Side-chain variants of an antibody Fv against a streptococcal acyl carrier protein

The starting design is an antibody Fv that sits across loops and neighbouring helices of its target, acyl carrier protein from Streptococcus. Every structure and every shift in binding described here comes from computation, not experiment. Residues are numbered sequentially along each chain.

Target: MIFNKMAEVVRGQVKNPDLTLTTSMDIQKDLGLDSIELVELIIDLEEAFQLSIPDEDVEDLASLGELADYLNNRIN

Starting design: VH: QVQLVQSGAEVKKPGASVKVSCKGSGYTLEIPAFHWVRQAPGQRLEWIGEIDTYFLNPYYNQKFKGRVTLTVDISASTAYMELSSLRSEDTAVYYCARGGGEDYYSGTLGVWGQGTLVTVSS VL: DVVMTQSPLSLPVTPGEPASISCRSSQSLLNRKRNSRLNWYLQKPGQSPQLLIYGVSNRASGVPDRFSGSGSGTDFTLKISRVEAEDVGVYYCMQSFEFPYTFGQGTKVEIK

Modelled complex:
Amino acid sequence: MIFNKMAEVVRGQVKNPDLTLTTSMDIQKDLGLDSIELVELIIDLEEAFQLSIPDEDVEDLASLGELADYLNNRIN
Amino acid sequence: QVQLVQSGAEVKKPGASVKVSCKGSGYTLEIPAFHWVRQAPGQRLEWIGEIDTYFLNPYYNQKFKGRVTLTVDISASTAYMELSSLRSEDTAVYYCARGGGEDYYSGTLGVWGQGTLVTVSS
Amino acid sequence: DVVMTQSPLSLPVTPGEPASISCRSSQSLLNRKRNSRLNWYLQKPGQSPQLLIYGVSNRASGVPDRFSGSGSGTDFTLKISRVEAEDVGVYYCMQSFEFPYTFGQGTKVEIK
């Protein structure tokens, strides 16, 4: 459930509809996001999950797998 | 601790397919990504691809495009690699591997299976 | 594909002697956070590879402190401060920065 919801938000930011998402992908480089688009992704995640994601937490998140674990820990 | 146990050696003819299994065991609270790596005799290690349990999406090295299929049976904690249209050049030891510890998602291969020898000969 | 080039390919050593292995990538491995996804493995004779170093310089659990990694961008080094008999085998660097993940050619370390 968390993974599907996260993936849906990520899909909304990714311009390549054929991009295959994997947990080892970097949350910016492998998604093809510039710095503004990464901020937009984070804002969309905050809205979807009804939580605040501090900038220092984002700095420590490298991969989609780490992001999923982070979101899971924030909700449970 | 965490172990990866692979299926036994296989002997195949050119044009056939092989399916190698990789069963994980031990305490795991992590969501594993399974990687496959092969080593032909006297050659360097070669990454084949990965599949994880979040997206269930495989990502393949383009060198194997159209010939490799990676799957996972989550309930059995088992990953599979199937390689089709085998050639003599595919003779190699095939390893499964996964991340573990602090570096689980960055493609670091912390846990390796024992290897499966696949021999392709006429 | 990112090409990983190791030097030397063969490294005979005397026990107690230091050893140094170079690994160069064909493109920068710098992450957004400046961490490189550069790893080192040892494949002892007849065994599966085993992780020694991850993220350039972090020793995997159980790896002796005589092993150290360093480097940045495109140039990386694995050092063994005092080689022991159990250190023989083939050492590989690997990048996990860009798909497909790729390994160096390997450096065979052996006692002379």

Heavy-chain CDR-H2 lies along target T20 to M25, while heavy-chain Y105 rests against target T23, G65, E66 and D69. The light chain supplies salt bridges, from its R32 to target D26 and from its E98 to target K29. Each candidate is compared with the parent sequence, meaning the best design up to that point.

The first candidate carries heavy-chain D52→N. The aspartate lies against target T23 and hydrogen-bonds to its backbone. When this swap enters the parent sequence, predicted binding declines sharply. No reliable pose emerges, so the reason is uncertain, but the similar size of the two residues points to charge or hydrogen bonding.

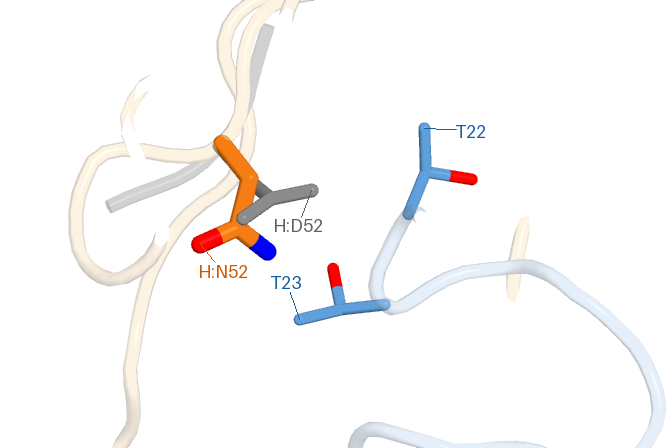
Heavy-chain D52→N is overlaid on the parent pose near target T22 and T23, with the old side chain gray, the new one orange and target residues blue. Dashes in these pictures mark polar contacts in a single prediction; the text goes by what most predictions agree on, which may be fewer bonds.

Heavy-chain N57→E replaces an asparagine that touches target T20 and hydrogen-bonds to the L21 backbone. Predicted affinity improves over the parent sequence, and the swap is kept. The glutamate still touches T20 and forms a salt bridge with target R11, the likely source of the gain. Heavy-chain E50 and Y59 also settle against target T22 and T20, respectively.

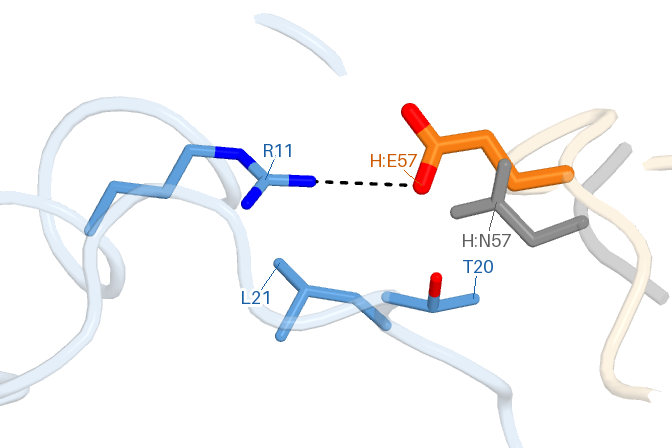
Heavy-chain N57→E is shown with target R11, T20 and L21.

Light-chain F97→L alters a residue that leans on target K29 and hydrogen-bonds to it through its own backbone. Binding after the swap is predicted to be reduced. Leucine makes no lasting target contact, which suggests that the ring helps hold this loop against the lysine. Heavy-chain Y54 and Y59 lose contacts as well.

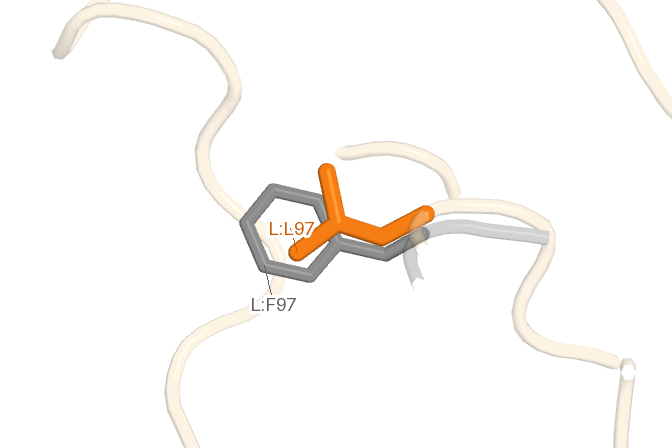
Light-chain F97→L is shown with the parent overlaid on the candidate's pose.

One candidate combines heavy-chain F55→Y with light-chain R32→I. The phenylalanine nestles among target M6, A7, L21, T22, T23 and L64, while the arginine pairs with target D26 and contacts Q28 and the L61 backbone. The computed effect on binding is strongly detrimental, and the complex has no dependable pose. A buried hydroxyl or a lost salt bridge could be responsible, but the two cannot be separated.

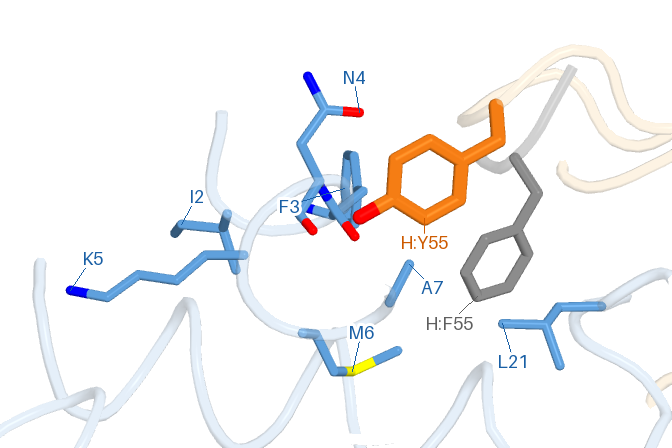
Heavy-chain F55→Y is overlaid on the parent pose near target F3, M6, A7 and L21.

Heavy-chain E57→F exchanges the glutamate that pairs with target R11 and touches T20. When it is introduced, modelled binding falls steeply. The new contacts cannot be assigned, but a bulky nonpolar ring probably suits this site poorly, since both asparagine and glutamate make polar bonds here.

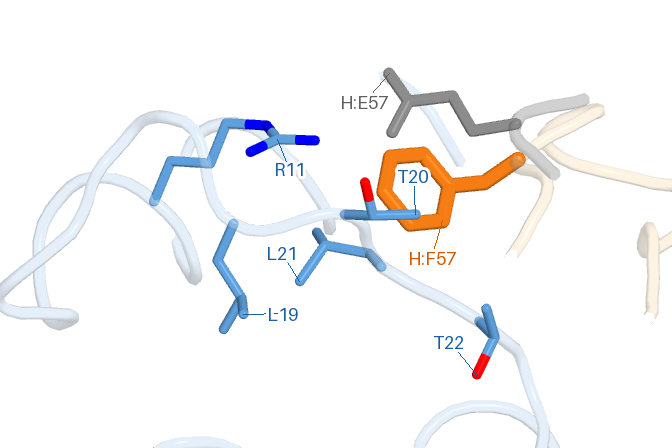
Heavy-chain E57→F is overlaid on the parent pose beside target R11 and L19 to T22.

Heavy-chain F55→L changes only the ring seated between target M6, A7, L21 to T23 and L64. Predicted affinity is greatly diminished relative to the parent sequence, and no convincing pose results. Leucine is also hydrophobic, so the patch appears to need the size or flat shape of phenylalanine too.

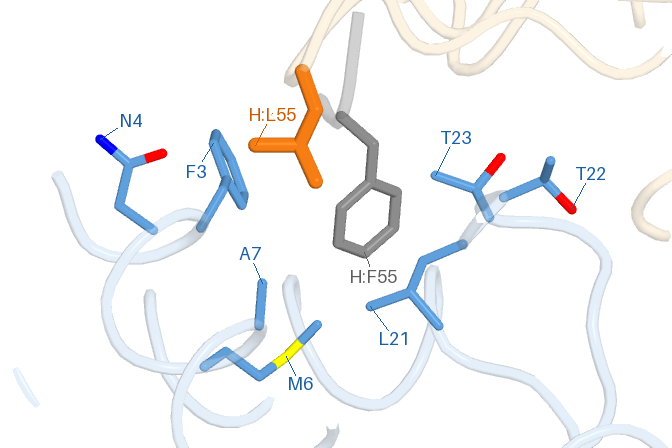
Heavy-chain F55→L is overlaid on the parent pose among target M6, A7 and L21 to T23.

Light-chain K33→Y replaces a lysine that lies along target E59 and D60 and hydrogen-bonds to the E59 backbone. Binding after this swap is expected to be much weaker. The candidate's placement is unresolved, though a flexible, positive side chain plausibly fits this acidic stretch better than a neutral ring.

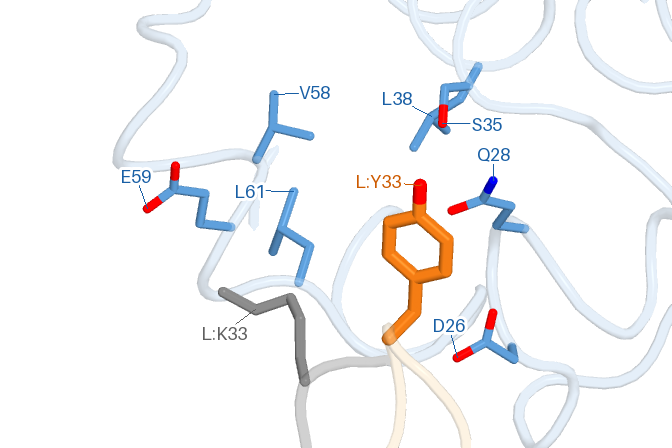
Light-chain K33→Y is overlaid on the parent pose near target V58, E59 and L61.

Light-chain N31→H changes a hydrogen-bond partner of target D26. The predicted effect is favorable, and the swap is carried forward. Histidine keeps that bond, while light-chain R34 gains a salt bridge to target E66 and light-chain R32 releases the target L61 backbone. The benefit may therefore come from a shift in how CDR-L1 sits.

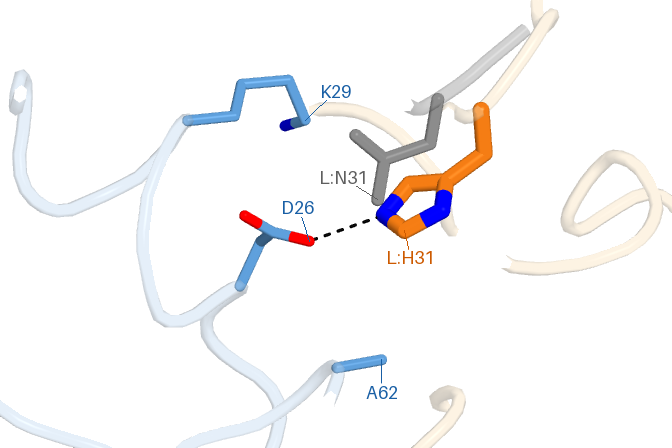
Light-chain N31→H is shown with target D26, K29 and A62.

Light-chain R37→L exchanges an arginine that hydrogen-bonds to the backbone of target S24. When it is introduced into the parent sequence, computed binding declines. Leucine finds no steady partner, and light-chain Y101 also loses its bond to S24. The arginine probably supports a small polar network that a hydrocarbon side chain cannot sustain.

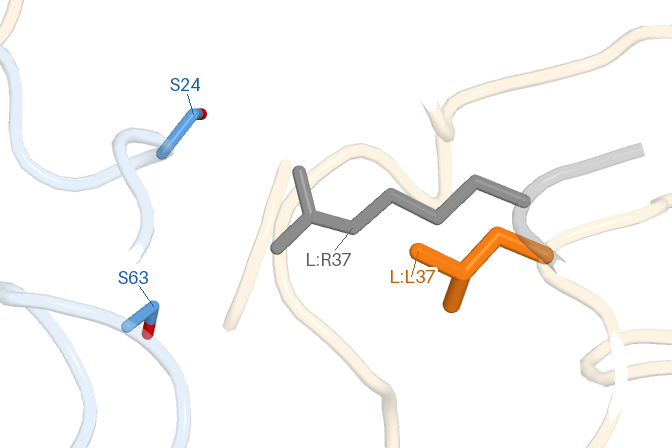
Light-chain R37→L is shown with target S24 and S63.

Heavy-chain D52→N is next made in the updated parent sequence, where the aspartate still touches target T23 and bonds to its backbone. Predicted affinity is far lower, and the pose is again uncertain. The repeated result suggests a need for the carboxylate, whose charge and paired hydrogen-bond acceptors an amide cannot reproduce.

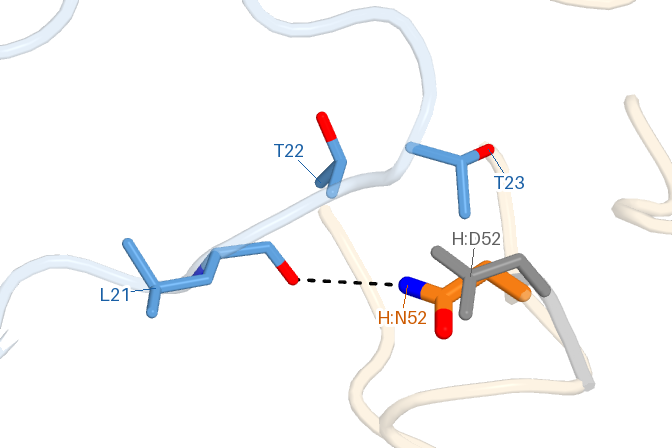
Heavy-chain D52→N is shown with target L21, T22 and T23.

Heavy-chain Y54→R replaces a tyrosine that rests on target F3, T23 and A68 and hydrogen-bonds to D69. Modelled binding after the swap is greatly reduced, with no trustworthy pose. Arginine could in principle pair with D69, but that apparently does not make up for the ring's packing.

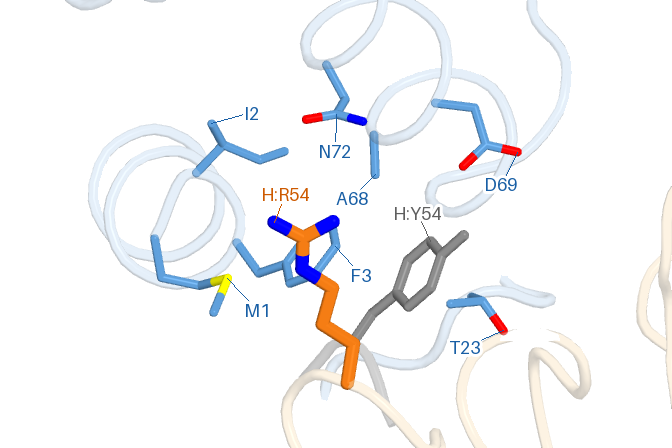
Heavy-chain Y54→R is overlaid on the parent pose near target F3, T23, A68 and D69.

Heavy-chain E57→A shortens the glutamate, which now bonds to both target R11 and the L21 backbone. The effect on predicted binding is severely detrimental. Alanine only grazes target T20 to T22, and heavy-chain Y59 leaves T20. With both a small and a large nonpolar residue disfavored, polar bonding seems to be what this position contributes.

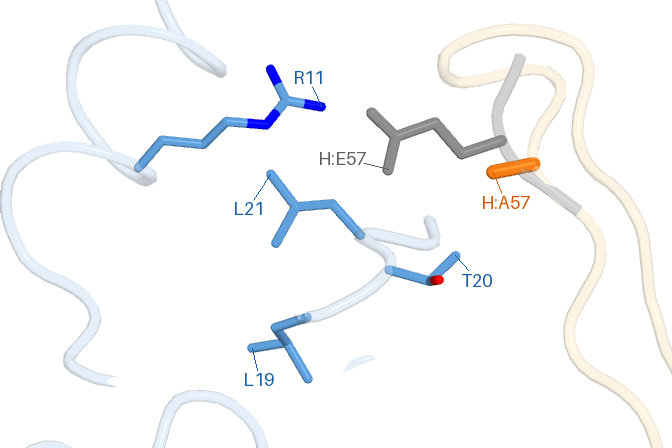
Heavy-chain E57→A is shown with target R11 and L19 to L21.

Heavy-chain G99→A adds a methyl group at a CDR-H3 position with no persistent target contact. When it is introduced, predicted binding improves, and the swap is retained. Alanine makes no such contact either, so the interface does not explain the gain. It may restrict the loop's flexibility.

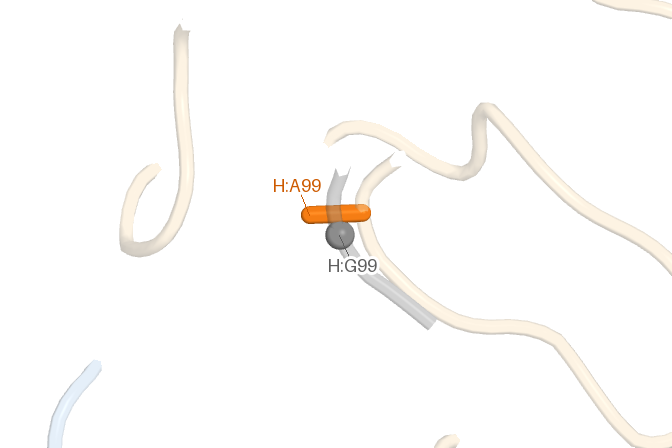
Heavy-chain G99→A is shown with no target residue near enough to draw.

Another candidate pairs heavy-chain A33→V with heavy-chain F34→Y. The alanine only brushes target T23, and the phenylalanine has no regular target contact. Computed affinity rises above that of the parent sequence, and both swaps are kept. Valine skims target T23 and S24, while the new tyrosine remains unengaged. Heavy-chain I31 now meets T23, and heavy-chain Y54 trades its contacts with target F3 and D69 for packing and a backbone hydrogen bond with target N4. The gain looks indirect and cannot be assigned to either swap alone.

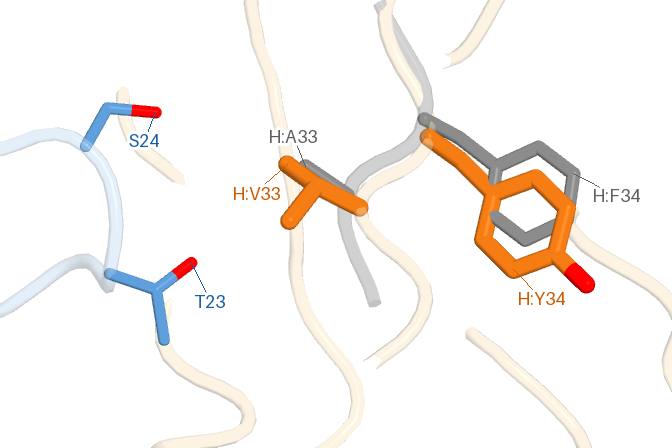
Heavy-chain A33→V and F34→Y are shown with target T23 and S24.

Heavy-chain F55→N puts an amide in place of the ring that contacts target M6, A7, L21 to T23 and L64. Binding afterward is predicted to be far weaker, and no clear pose is found. A small polar side chain presumably cannot cover this largely nonpolar patch.

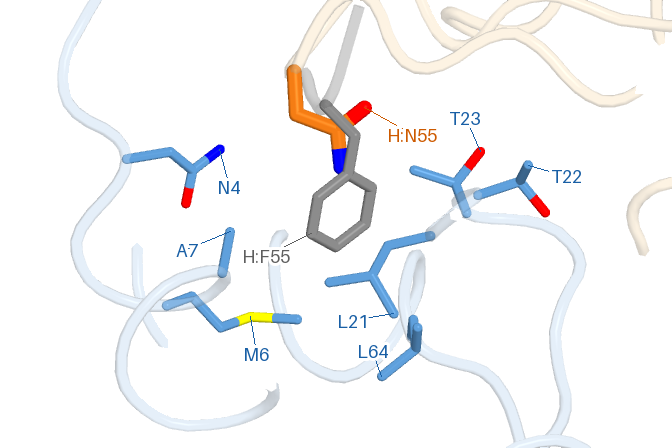
Heavy-chain F55→N is overlaid on the parent pose among target M6, A7, L21 and L64.

Heavy-chain P58→Y replaces a proline in glancing contact with target T20. The modelled effect is strongly unfavorable, and the Fv cannot be placed reliably. So light a contact does not account for the loss, but proline may shape the strand that carries heavy-chain E57 and Y59.

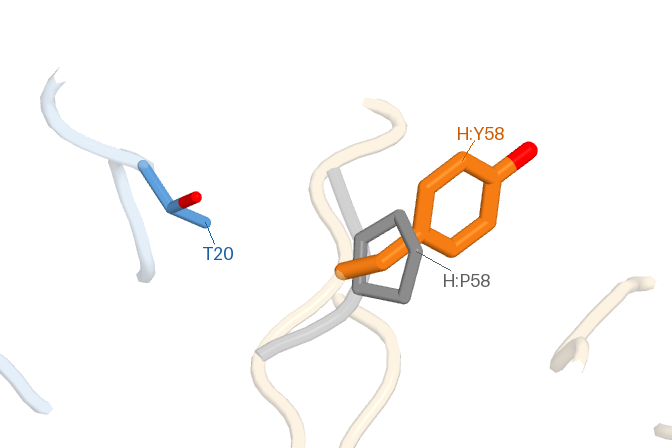
Heavy-chain P58→Y is overlaid on the parent pose beside target T20.

The best design overall carries heavy-chain A33→V, F34→Y, N57→E and G99→A with light-chain N31→H, and it is predicted to bind far better than the starting design.

Best design: VH: QVQLVQSGAEVKKPGASVKVSCKGSGYTLEIPVYHWVRQAPGQRLEWIGEIDTYFLEPYYNQKFKGRVTLTVDISASTAYMELSSLRSEDTAVYYCARAGGEDYYSGTLGVWGQGTLVTVSS VL: DVVMTQSPLSLPVTPGEPASISCRSSQSLLHRKRNSRLNWYLQKPGQSPQLLIYGVSNRASGVPDRFSGSGSGTDFTLKISRVEAEDVGVYYCMQSFEFPYTFGQGTKVEIK

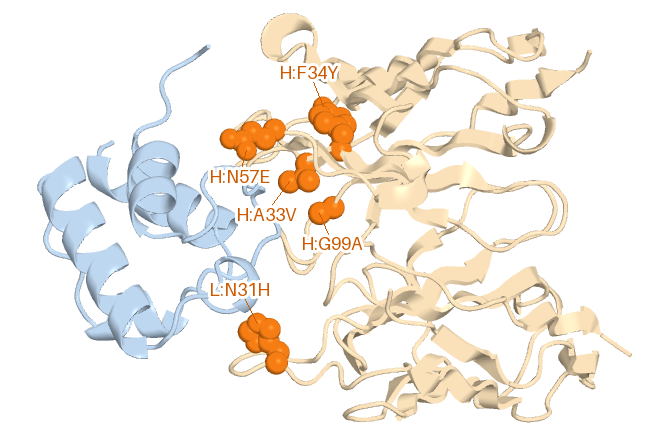
The whole complex is shown with the target pale blue, the Fv pale orange and the side chains that differ from the start as orange spheres.

Against this target, the predictions favor an interface centred on heavy-chain CDR-H2, with aspartate at 52 against target T23, tyrosine at 54, phenylalanine at 55 in the nonpolar patch, and glutamate at 57 facing target R11. In the light chain they favor histidine at 31 beside target D26, lysine at 33 near the acidic surface, arginine at 37 for the target S24 backbone, and phenylalanine at 97 against target K29. Heavy-chain residues with little direct contact also count, with P58, A99 and the V33 and Y34 pair preferred. The predictions argue against replacing the contacting rings with nonaromatic side chains or neutralizing the charged residues that bond to the target, even by swaps as conservative as phenylalanine to leucine or aspartate to asparagine.